# Minibinder variants against a mycobacterial cupin domain protein

The target is an (S)-ureidoglycine aminohydrolase cupin domain-containing protein from Mycobacteriaceae.

Target sequence: MQSAFAQDDDLMDSPIDPSWVIEGQPRARSRRWHTSGDSAVEFYIWDCSAGTFDWTFSSEEAVHIVAGEVRIGDPQTGIWLRPGDSAVFAAGTTHRWHVPDYVRKHATLRSPLPRMLIRAGRFATRVGRRLAAGSGRMTH

Starting binder sequence: LIKAIVAFLIMLTEYRIGRYGFSASYNQHMGDIAAAKRDEATVRRLQRRLRRLERLQRALYAA

Backbone model:
């Protein structure tokens, strides 16, 4: 079993690209705490001090806020994420993050597979379920 | 045959865009800004290639 706790403090410095910073001197830290067995999914703890920056998401990223808070977007139209809140950021998008004091997130990133391989895998699974009727196979 | 080859190249290019985007995100989280920028540049090159392939595919199906 692999686990991460909201109060974990063994994060490494993970500087934000200075060209992304709009306001303040945000200092970020991160740690990869798990990689899936097929290496397709990575799990991170990340935190950041006060600042405003535009983050470009180069891959789809699921975010769960575990401490502090952050506003995503402009002051008038943006949303606040607080402990217990989640968001998914699409690959190739840029979002403004405003951290008033501090924020900590647990992030999940997924490596894509080709559509052809995904379709072939789904077909093989349908065939395998028919051939293995009643076995109830579990895959991870 | 040509239609199938172009469809395969599109899928391969989409996969590579995703792989380099994933690498960029890894390098961003590790604080390796230079490596992340190199990966992002590769993604932009592949996105241009993808647009060209998609135009070719549309032309092949219109003919």
């Amino acid at each position: 079993m692999q686990s991460a706790f909201a109060q974990d403090d063994d994060l490494m410095d993970s500087p934000i690209d200075p060209s992304w910073v709009i306001e303040g001197q945000p200092r970020a830290r991160s740690r990869r705490w798990h990689t899936s067995g097929d290496s397709a999914v990575e799990f991170y703890i990340w935190d950041c001090s006060a600042g405003t920056f535009d983050w470009t998401f180069s891959s789809e990223e699921a975010v769960h806020i575990v401490a502090g808070e952050v506003r995503i977007g402009d002051p008038q139209t943006g949303i606040w994420l607080r402990p217990g809140d989640s968001a998914v950021f699409a690959a190739g998008t840029t979002h403004r993050w405003h951290v008033p004091d501090y924020v900590r997130k647990h992030a999940t990133l997924r490596s894509p597979l080709p559509r052809m391989l995904i379709r072939a895998g789904r077909f093989a699974t349908r065939v395998g379920r028919r051939l293995a009727a009643g076995s109830g196979r579990m895959t991870h | 045959l040509i239609k199938a080859i172009v469809a395969f190249l599109i899928m391969l290019t989409e996969y590579r865009i995703g792989r380099y985007g994933f690498s960029a995100s890894y390098n961003q989280h590790m604080g390796d800004i230079a490596a992340a920028k190199r990966d992002e540049a590769t993604v932009r090159r592949l996105q241009r290639r993808l647009r060209r392939l998609e135009r070719l595919q549309r032309a092949l199906y219109a003919a």

All structures and binding outcomes here are computed predictions, with no experimental measurement behind them.

## Design 1: Phe22Leu

Phe22, in the binder's first helix, rests against target Glu42, Leu109, Arg110 and Ser111. Replacing it with leucine gives a large predicted gain, and this design becomes the parent for further mutations.

Leu22 keeps the same partners. Nearby, binder Glu14 gains contact with target Pro114 and a hydrogen bond to the Arg115 backbone, while binder Arg19 loses a hydrogen bond to target Ser111. The smaller hydrophobic side chain may let the helix settle more comfortably.

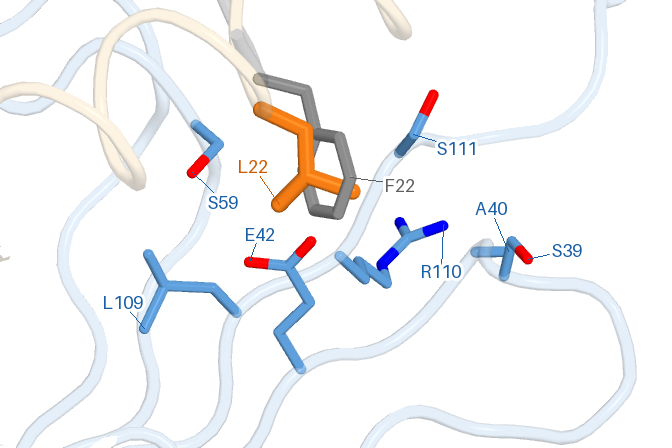
Phe22Leu, with the old side chain in gray, the new one in orange, and target residues including Glu42, Leu109, Arg110 and Ser111 in blue. The close-ups each come from a single predicted structure, whose polar contacts are dashed; the text counts only contacts that most of the models share.

## Design 2: Tyr15Ile

Isoleucine replaces Tyr15, a first-helix residue that lies against target Pro114. The design is predicted to bind worse, so the parent stays.

Ile15 still reaches Pro114. Aromatic rings stack well on proline, and a branched aliphatic group probably covers it less effectively.

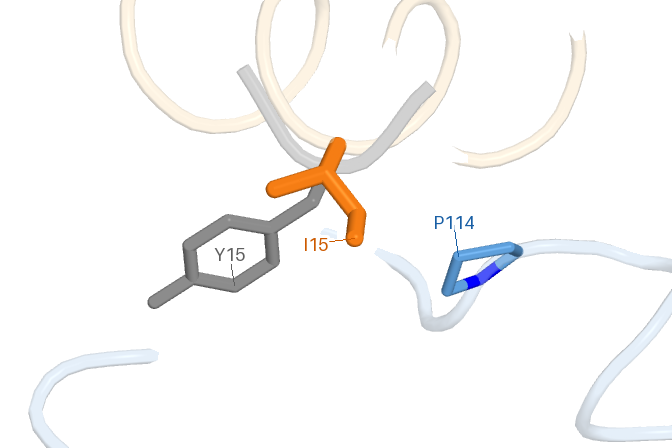
Tyr15Ile beside target Pro114.

## Design 3: Ala7Val

Ala7, early in the first helix and touching target Met116, becomes valine. Predicted binding is essentially unchanged, and alanine is retained.

Val7 keeps the Met116 contact and binder Met11 joins it, while binder Leu22 loses target Arg110. Extra hydrophobic bulk here seems tolerated but unrewarded.

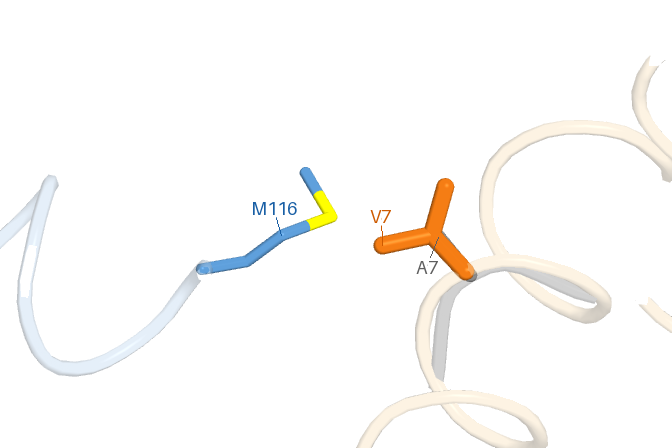
Ala7Val beside target Met116.

## Design 4: Glu14Asp

Glu14 in the first helix contacts target Pro114 and Arg115, forming a salt bridge with the arginine and a hydrogen bond to its backbone. Shortening it to aspartate is expected to reduce affinity, and the mutation is dropped.

Asp14 preserves both polar interactions but no longer lies against Arg115. Charge alone appears insufficient, with glutamate's extra methylene probably supplying useful reach and packing.

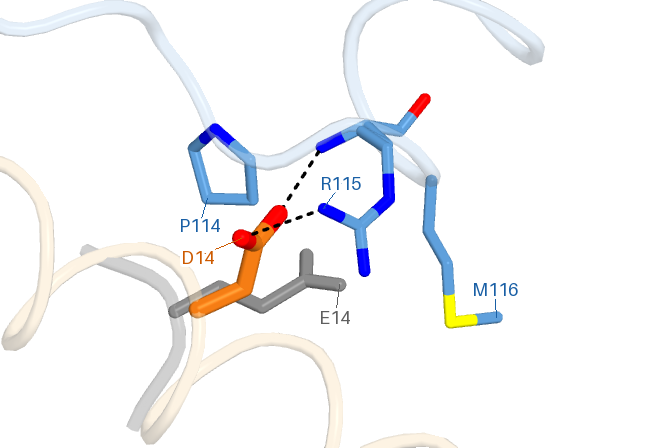
Glu14Asp with target Pro114, Arg115 and Met116.

## Design 5: Gln28Lys and Glu40Lys

Both positions become lysine. Gln28, late in the first helix, touches target Trp20 and Trp55 and bonds through its backbone to Ser14. Glu40, in the second helix, hydrogen-bonds to target Ser58. The pair makes a much poorer predicted binder and is discarded.

Lys28 retains only Trp55, Lys40 merely grazes Ser58, and binder Ser25 loses a hydrogen bond to target Ser59. These losses plausibly explain the result, but neither mutation can be blamed separately.

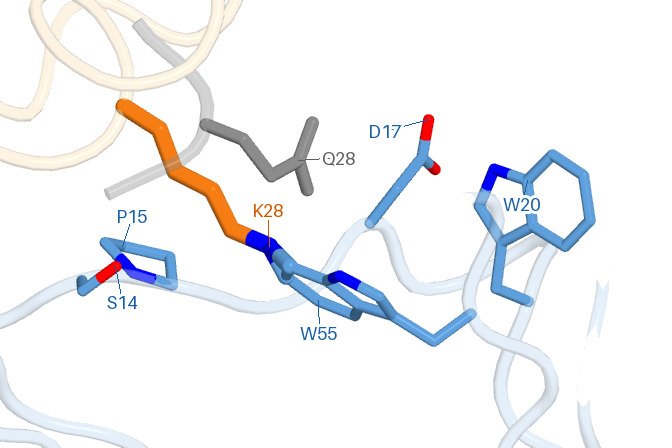
Gln28Lys with target Ser14, Asp17, Trp20 and Trp55.

## Design 6: Leu22His

Histidine replaces binder Leu22, which sits among target Glu42, Leu109, Arg110 and Ser111. The result is far inferior by the score, and leucine stays.

His22 touches only Ser111, and binder Met11 and Glu14 both lose target Pro114. A polar ring probably suits this patch poorly, loosening the neighboring stretch of helix as well.

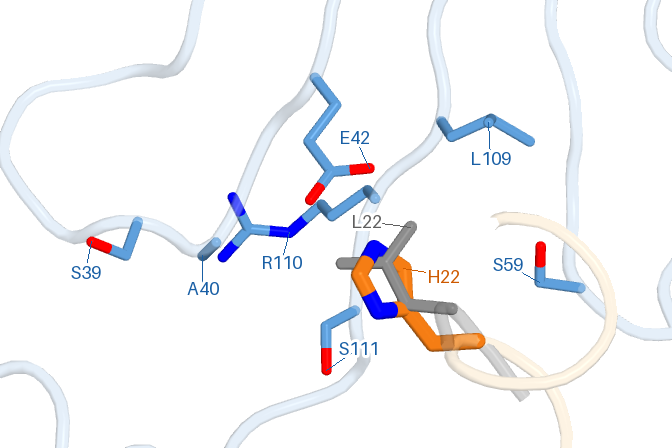
Leu22His with target Glu42, Leu109, Arg110 and Ser111.

## Design 7: Gln28Arg

Binder Gln28, which contacts target Trp20 and Trp55 and makes a backbone hydrogen bond to Ser14, becomes arginine. This design is predicted to bind better and is the new parent.

Arg28 gives up the Ser14 bond but keeps both tryptophans and forms a salt bridge with target Asp17, which binder Lys37 relinquishes. Binder Met30 also gains target Tyr44. Arginine likely fits because its flat, charged end can lie against aromatic rings while pairing with a carboxylate, a combination lysine did not achieve in Design 5.

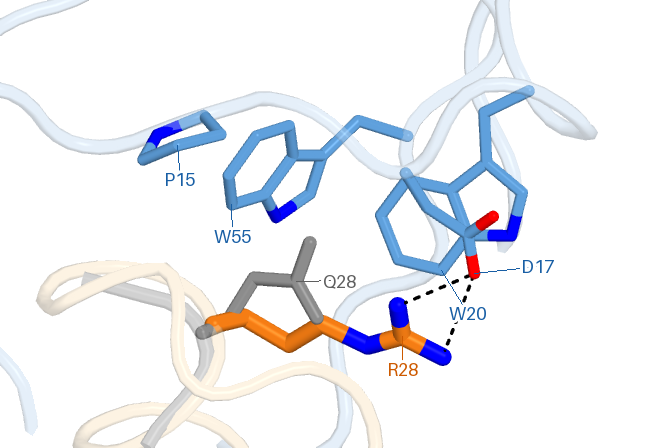
Gln28Arg with target Pro15, Asp17, Trp20 and Trp55.

## Design 8: Gly31Val

Valine replaces Gly31, which lies in the loop between the binder's helices and only brushes target Ser14 and Pro15. The predicted loss is large, so the parent keeps glycine.

Val31 makes fuller contact with both residues, but binder His29 loses target Leu109, binder Met30 loses target Tyr44, and binder Ser25 loses its bond to the target Ser59 backbone. The turn may need a conformation that glycine adopts easily and valine resists.

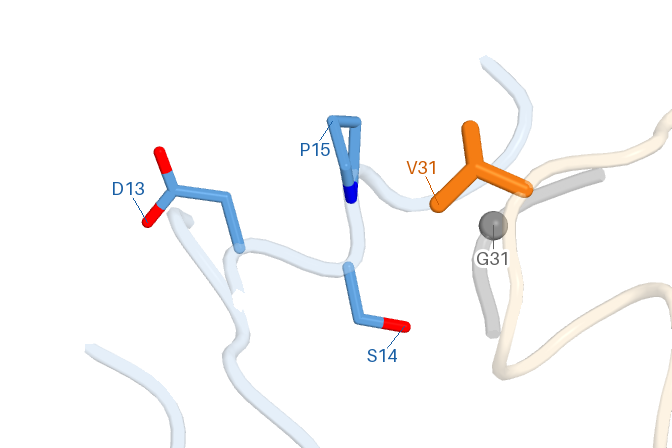
Gly31Val with target Asp13, Ser14 and Pro15.

## Design 9: Met11Val

Met11 of the first helix, touching target Pro114 in the current parent, becomes valine. The two designs are about level by the score, and methionine remains.

Val11 contacts target Pro114, Met116 and Leu117. Its wider set of neighbors brings no predicted benefit, suggesting that either hydrophobic side chain serves this nonpolar stretch.

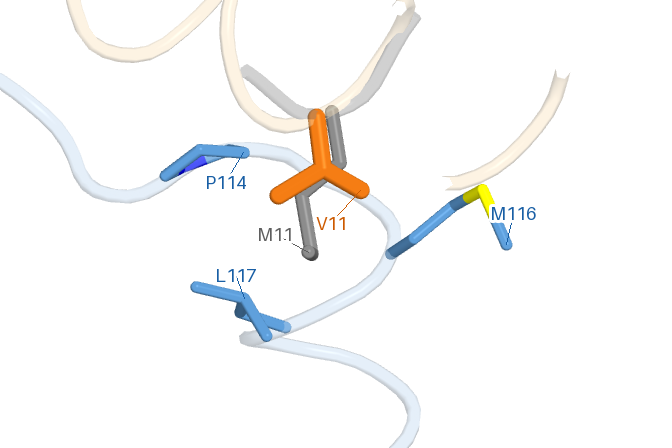
Met11Val with target Pro114, Met116 and Leu117.

## Design 10: Glu14Gln and Gly18Tyr

Both mutations fall in the first helix. Glu14 touches target Pro114 and holds Arg115 by a salt bridge and a hydrogen bond, while the backbone of binder Gly18 bonds to target Ser111. The design is predicted to bind far worse and is set aside.

No reliable bound arrangement emerges, so new contacts cannot be assigned. Glutamine removes the charge facing Arg115, and tyrosine may crowd a close backbone approach. Either or both could be responsible.

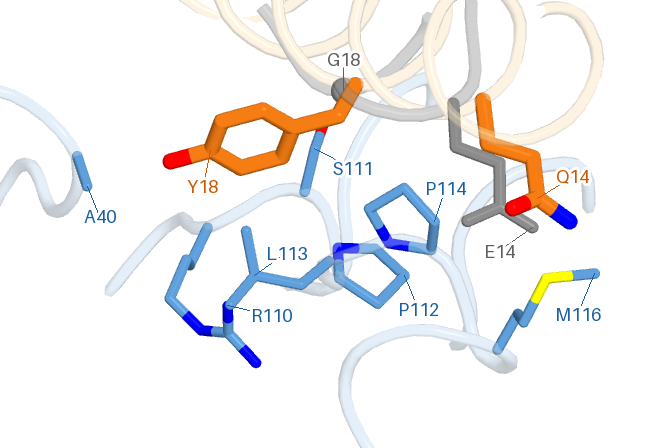
Glu14Gln and Gly18Tyr with target residues including Ser111, Pro112, Pro114 and Met116.

## Design 11: Ser25Gln

Ser25 in the first helix hydrogen-bonds to the side chain and backbone of target Ser59. Changing it to glutamine leaves expected affinity about the same, and the parent stands.

Gln25 bonds to target Ser58 instead and touches Leu109, which binder His29 releases. This looks like an even exchange between two polar arrangements.

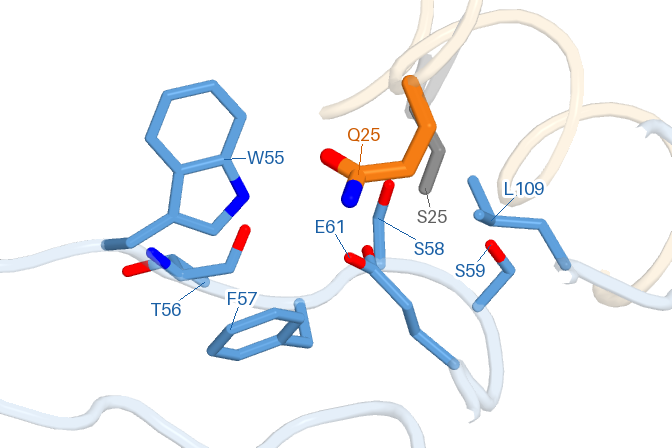
Ser25Gln with target residues including Ser58, Ser59 and Leu109.

## Design 12: Glu40Pro

Proline replaces Glu40, a second-helix residue now in only marginal contact with target Trp20 and Ser58. The mutation is expected to reduce affinity sharply and is not kept.

The modelled complex is too uncertain to interpret. Proline lacks the backbone amide hydrogen that a helix uses, so damage to the binder's fold is a likelier cause than the loss of such light contacts.

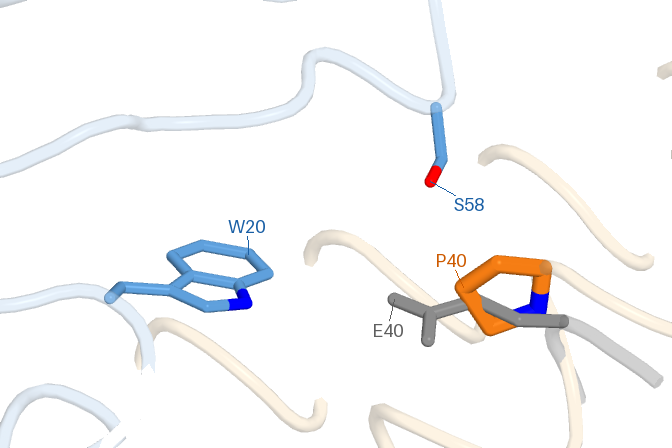
Glu40Pro with target Trp20 and Ser58.

## Design 13: Arg19Asn

Arg19 in the first helix leans on target Ser39, hydrogen-bonds to that residue's backbone, and uses its own backbone to bond to target Ser111. With asparagine here, the design is a poorer predicted binder, and the parent is unchanged.

Asn19 keeps the backbone bond and adds a side-chain bond to Ser111, but leaves Ser39. The contacts alone do not establish why this trade is unfavorable.

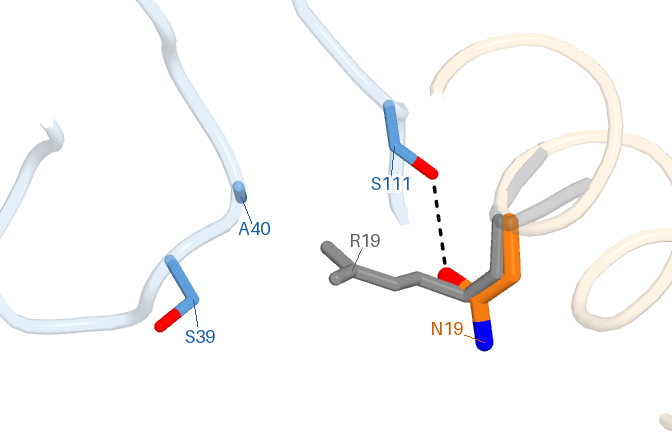
Arg19Asn with target Ser39, Ala40 and Ser111.

## Design 14: Arg19Gln and Tyr26Gly

Glutamine replaces binder Arg19, the partner of target Ser39 and Ser111. Glycine replaces Tyr26, which reaches from the same helix to target Arg32. Together they are expected to enhance affinity, and both pass into the parent.

Gln19 keeps only the backbone bond to Ser111, Gly26 skims target Glu42, Tyr44 and Leu109, and binder His29 gains target Trp55. Ser39 contact is therefore dispensable in this combination. Glutamine favors helices more than asparagine does, and removing the tyrosine ring may help His29 settle, but the two contributions cannot be separated.

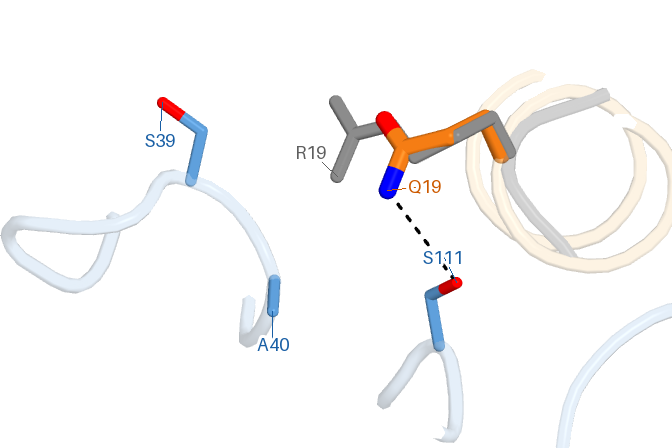
Arg19Gln with target Ser39, Ala40 and Ser111.

## Design 15: Glu14Lys and His29Tyr

Binder Glu14, which engages target Pro114 and Arg115, becomes lysine, and His29, near the end of the first helix, becomes tyrosine. The histidine nestles among target Tyr44, Trp46, Trp55 and Leu109 and hydrogen-bonds to Glu61 and Lys105. The design is inferior by the score and goes no further.

Tyr29 preserves these interactions, whereas Lys14 finds no stable partner and binder Glu54 loses its salt bridge to target Arg115. Repulsion between lysine and arginine is the likelier cause, although the tyrosine is not tested alone.

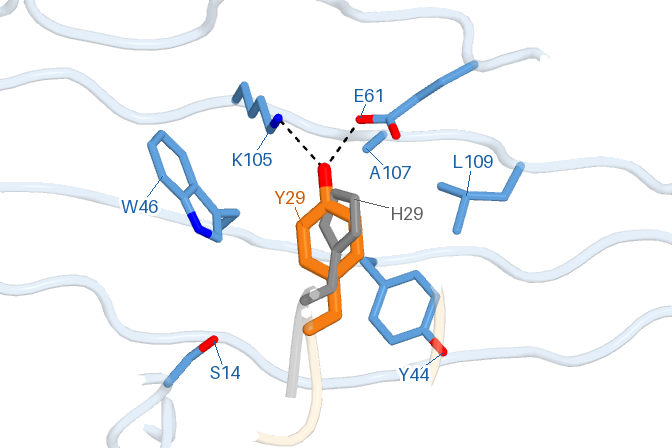
His29Tyr with target residues including Tyr44, Trp46, Glu61 and Lys105.

## Design 16: Gly18Gln and Arg28Gln

Glutamine replaces both binder Gly18, whose backbone bonds to target Ser111, and binder Arg28, which contacts target Asp17, Trp20 and Trp55. The outcome is a predicted loss, so neither mutation is retained.

Gln18 keeps its backbone bond and adds target Pro112. Gln28 holds the tryptophans and bonds to target Ser58 but lacks the Asp17 salt bridge. That loss fits Design 7, though position 18 may contribute too, since binder Glu14 and Gln19 lose hydrogen bonds to target Arg115 and Ser111, respectively.

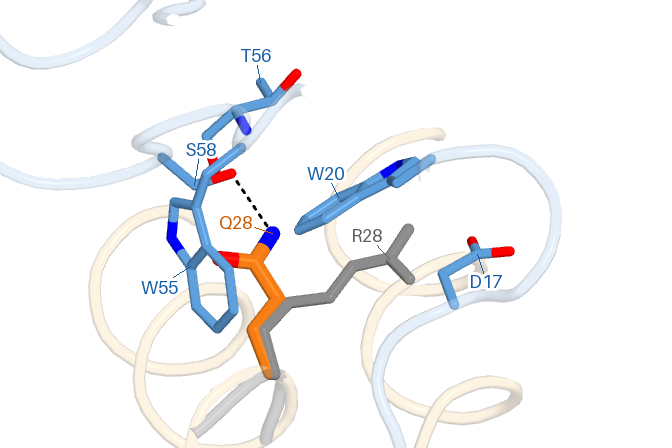
Arg28Gln with target Asp17, Trp20, Trp55 and Ser58.

## Design 17: Glu40Tyr and Glu54Phe

Two second-helix glutamates become aromatic. Glu40 lies at the fringe of target Trp20 and Ser58, and binder Glu54 forms a salt bridge with target Arg115. This design is predicted to bind much worse, and the parent stays.

Tyr40 now rests on Ser58, but Phe54 scarcely reaches Arg115, and binder Arg28 separates from target Asp17. New hydrogen bonds to target Ser58 and Asp54 apparently fail to repay the lost salt bridges. Each mutation's share is unresolved.

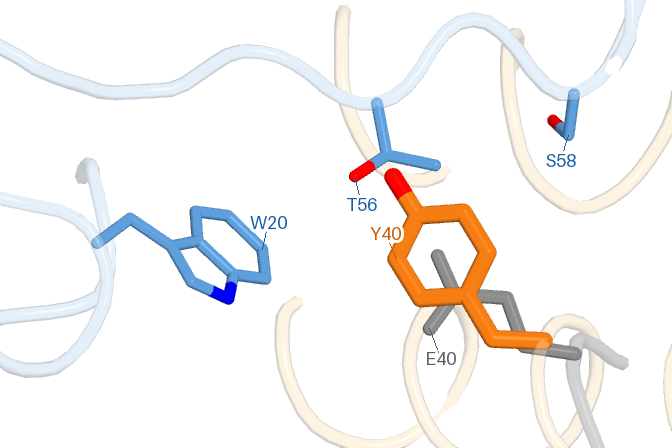
Glu40Tyr with target Trp20, Thr56 and Ser58.

## The final design and what the predictions favor

Design 14 ranks highest overall. It carries Arg19Gln, Phe22Leu, Tyr26Gly and Gln28Arg and is a far better predicted binder than the start.

Final sequence: LIKAIVAFLIMLTEYRIGQYGLSASGNRHMGDIAAAKRDEATVRRLQRRLRRLERLQRALYAA

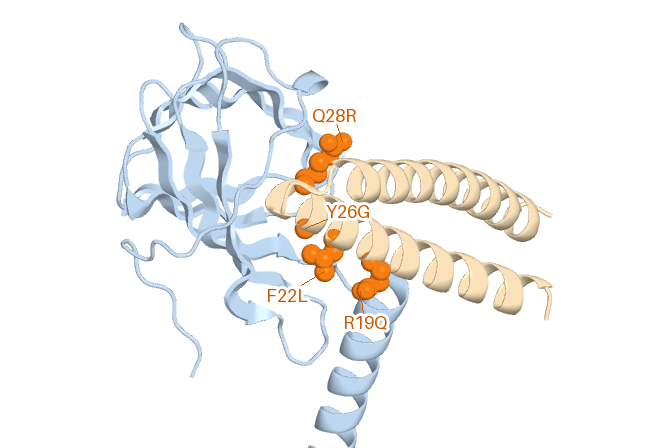
The final complex, with the target in pale blue, the binder in pale orange, and side chains that differ from the start as orange spheres.

The binder's first helix carries most of the modelled interface. The predictions favor leucine at position 22, against target Leu109 and its neighbors, over either phenylalanine or histidine. At 28 they favor arginine, which spans target Trp20, Trp55 and Asp17. Glutamate is preferred at 14, facing target Arg115, and tyrosine at 15, against target Pro114.

Binder His29 fills an aromatic and polar site, and binder Glu54 adds a salt bridge to target Arg115, though neither is varied alone. Binder Gln19 and Gly26 are supported only as a pair. Positions 7 and 11 tolerate valine, and 25 tolerates glutamine, without predicted gain.

The predictions argue against valine in place of loop Gly31 and proline within the second helix. Paired mutations also suggest avoiding bulk at binder position 18 and the removal or reversal of the negative charges facing target Arg115.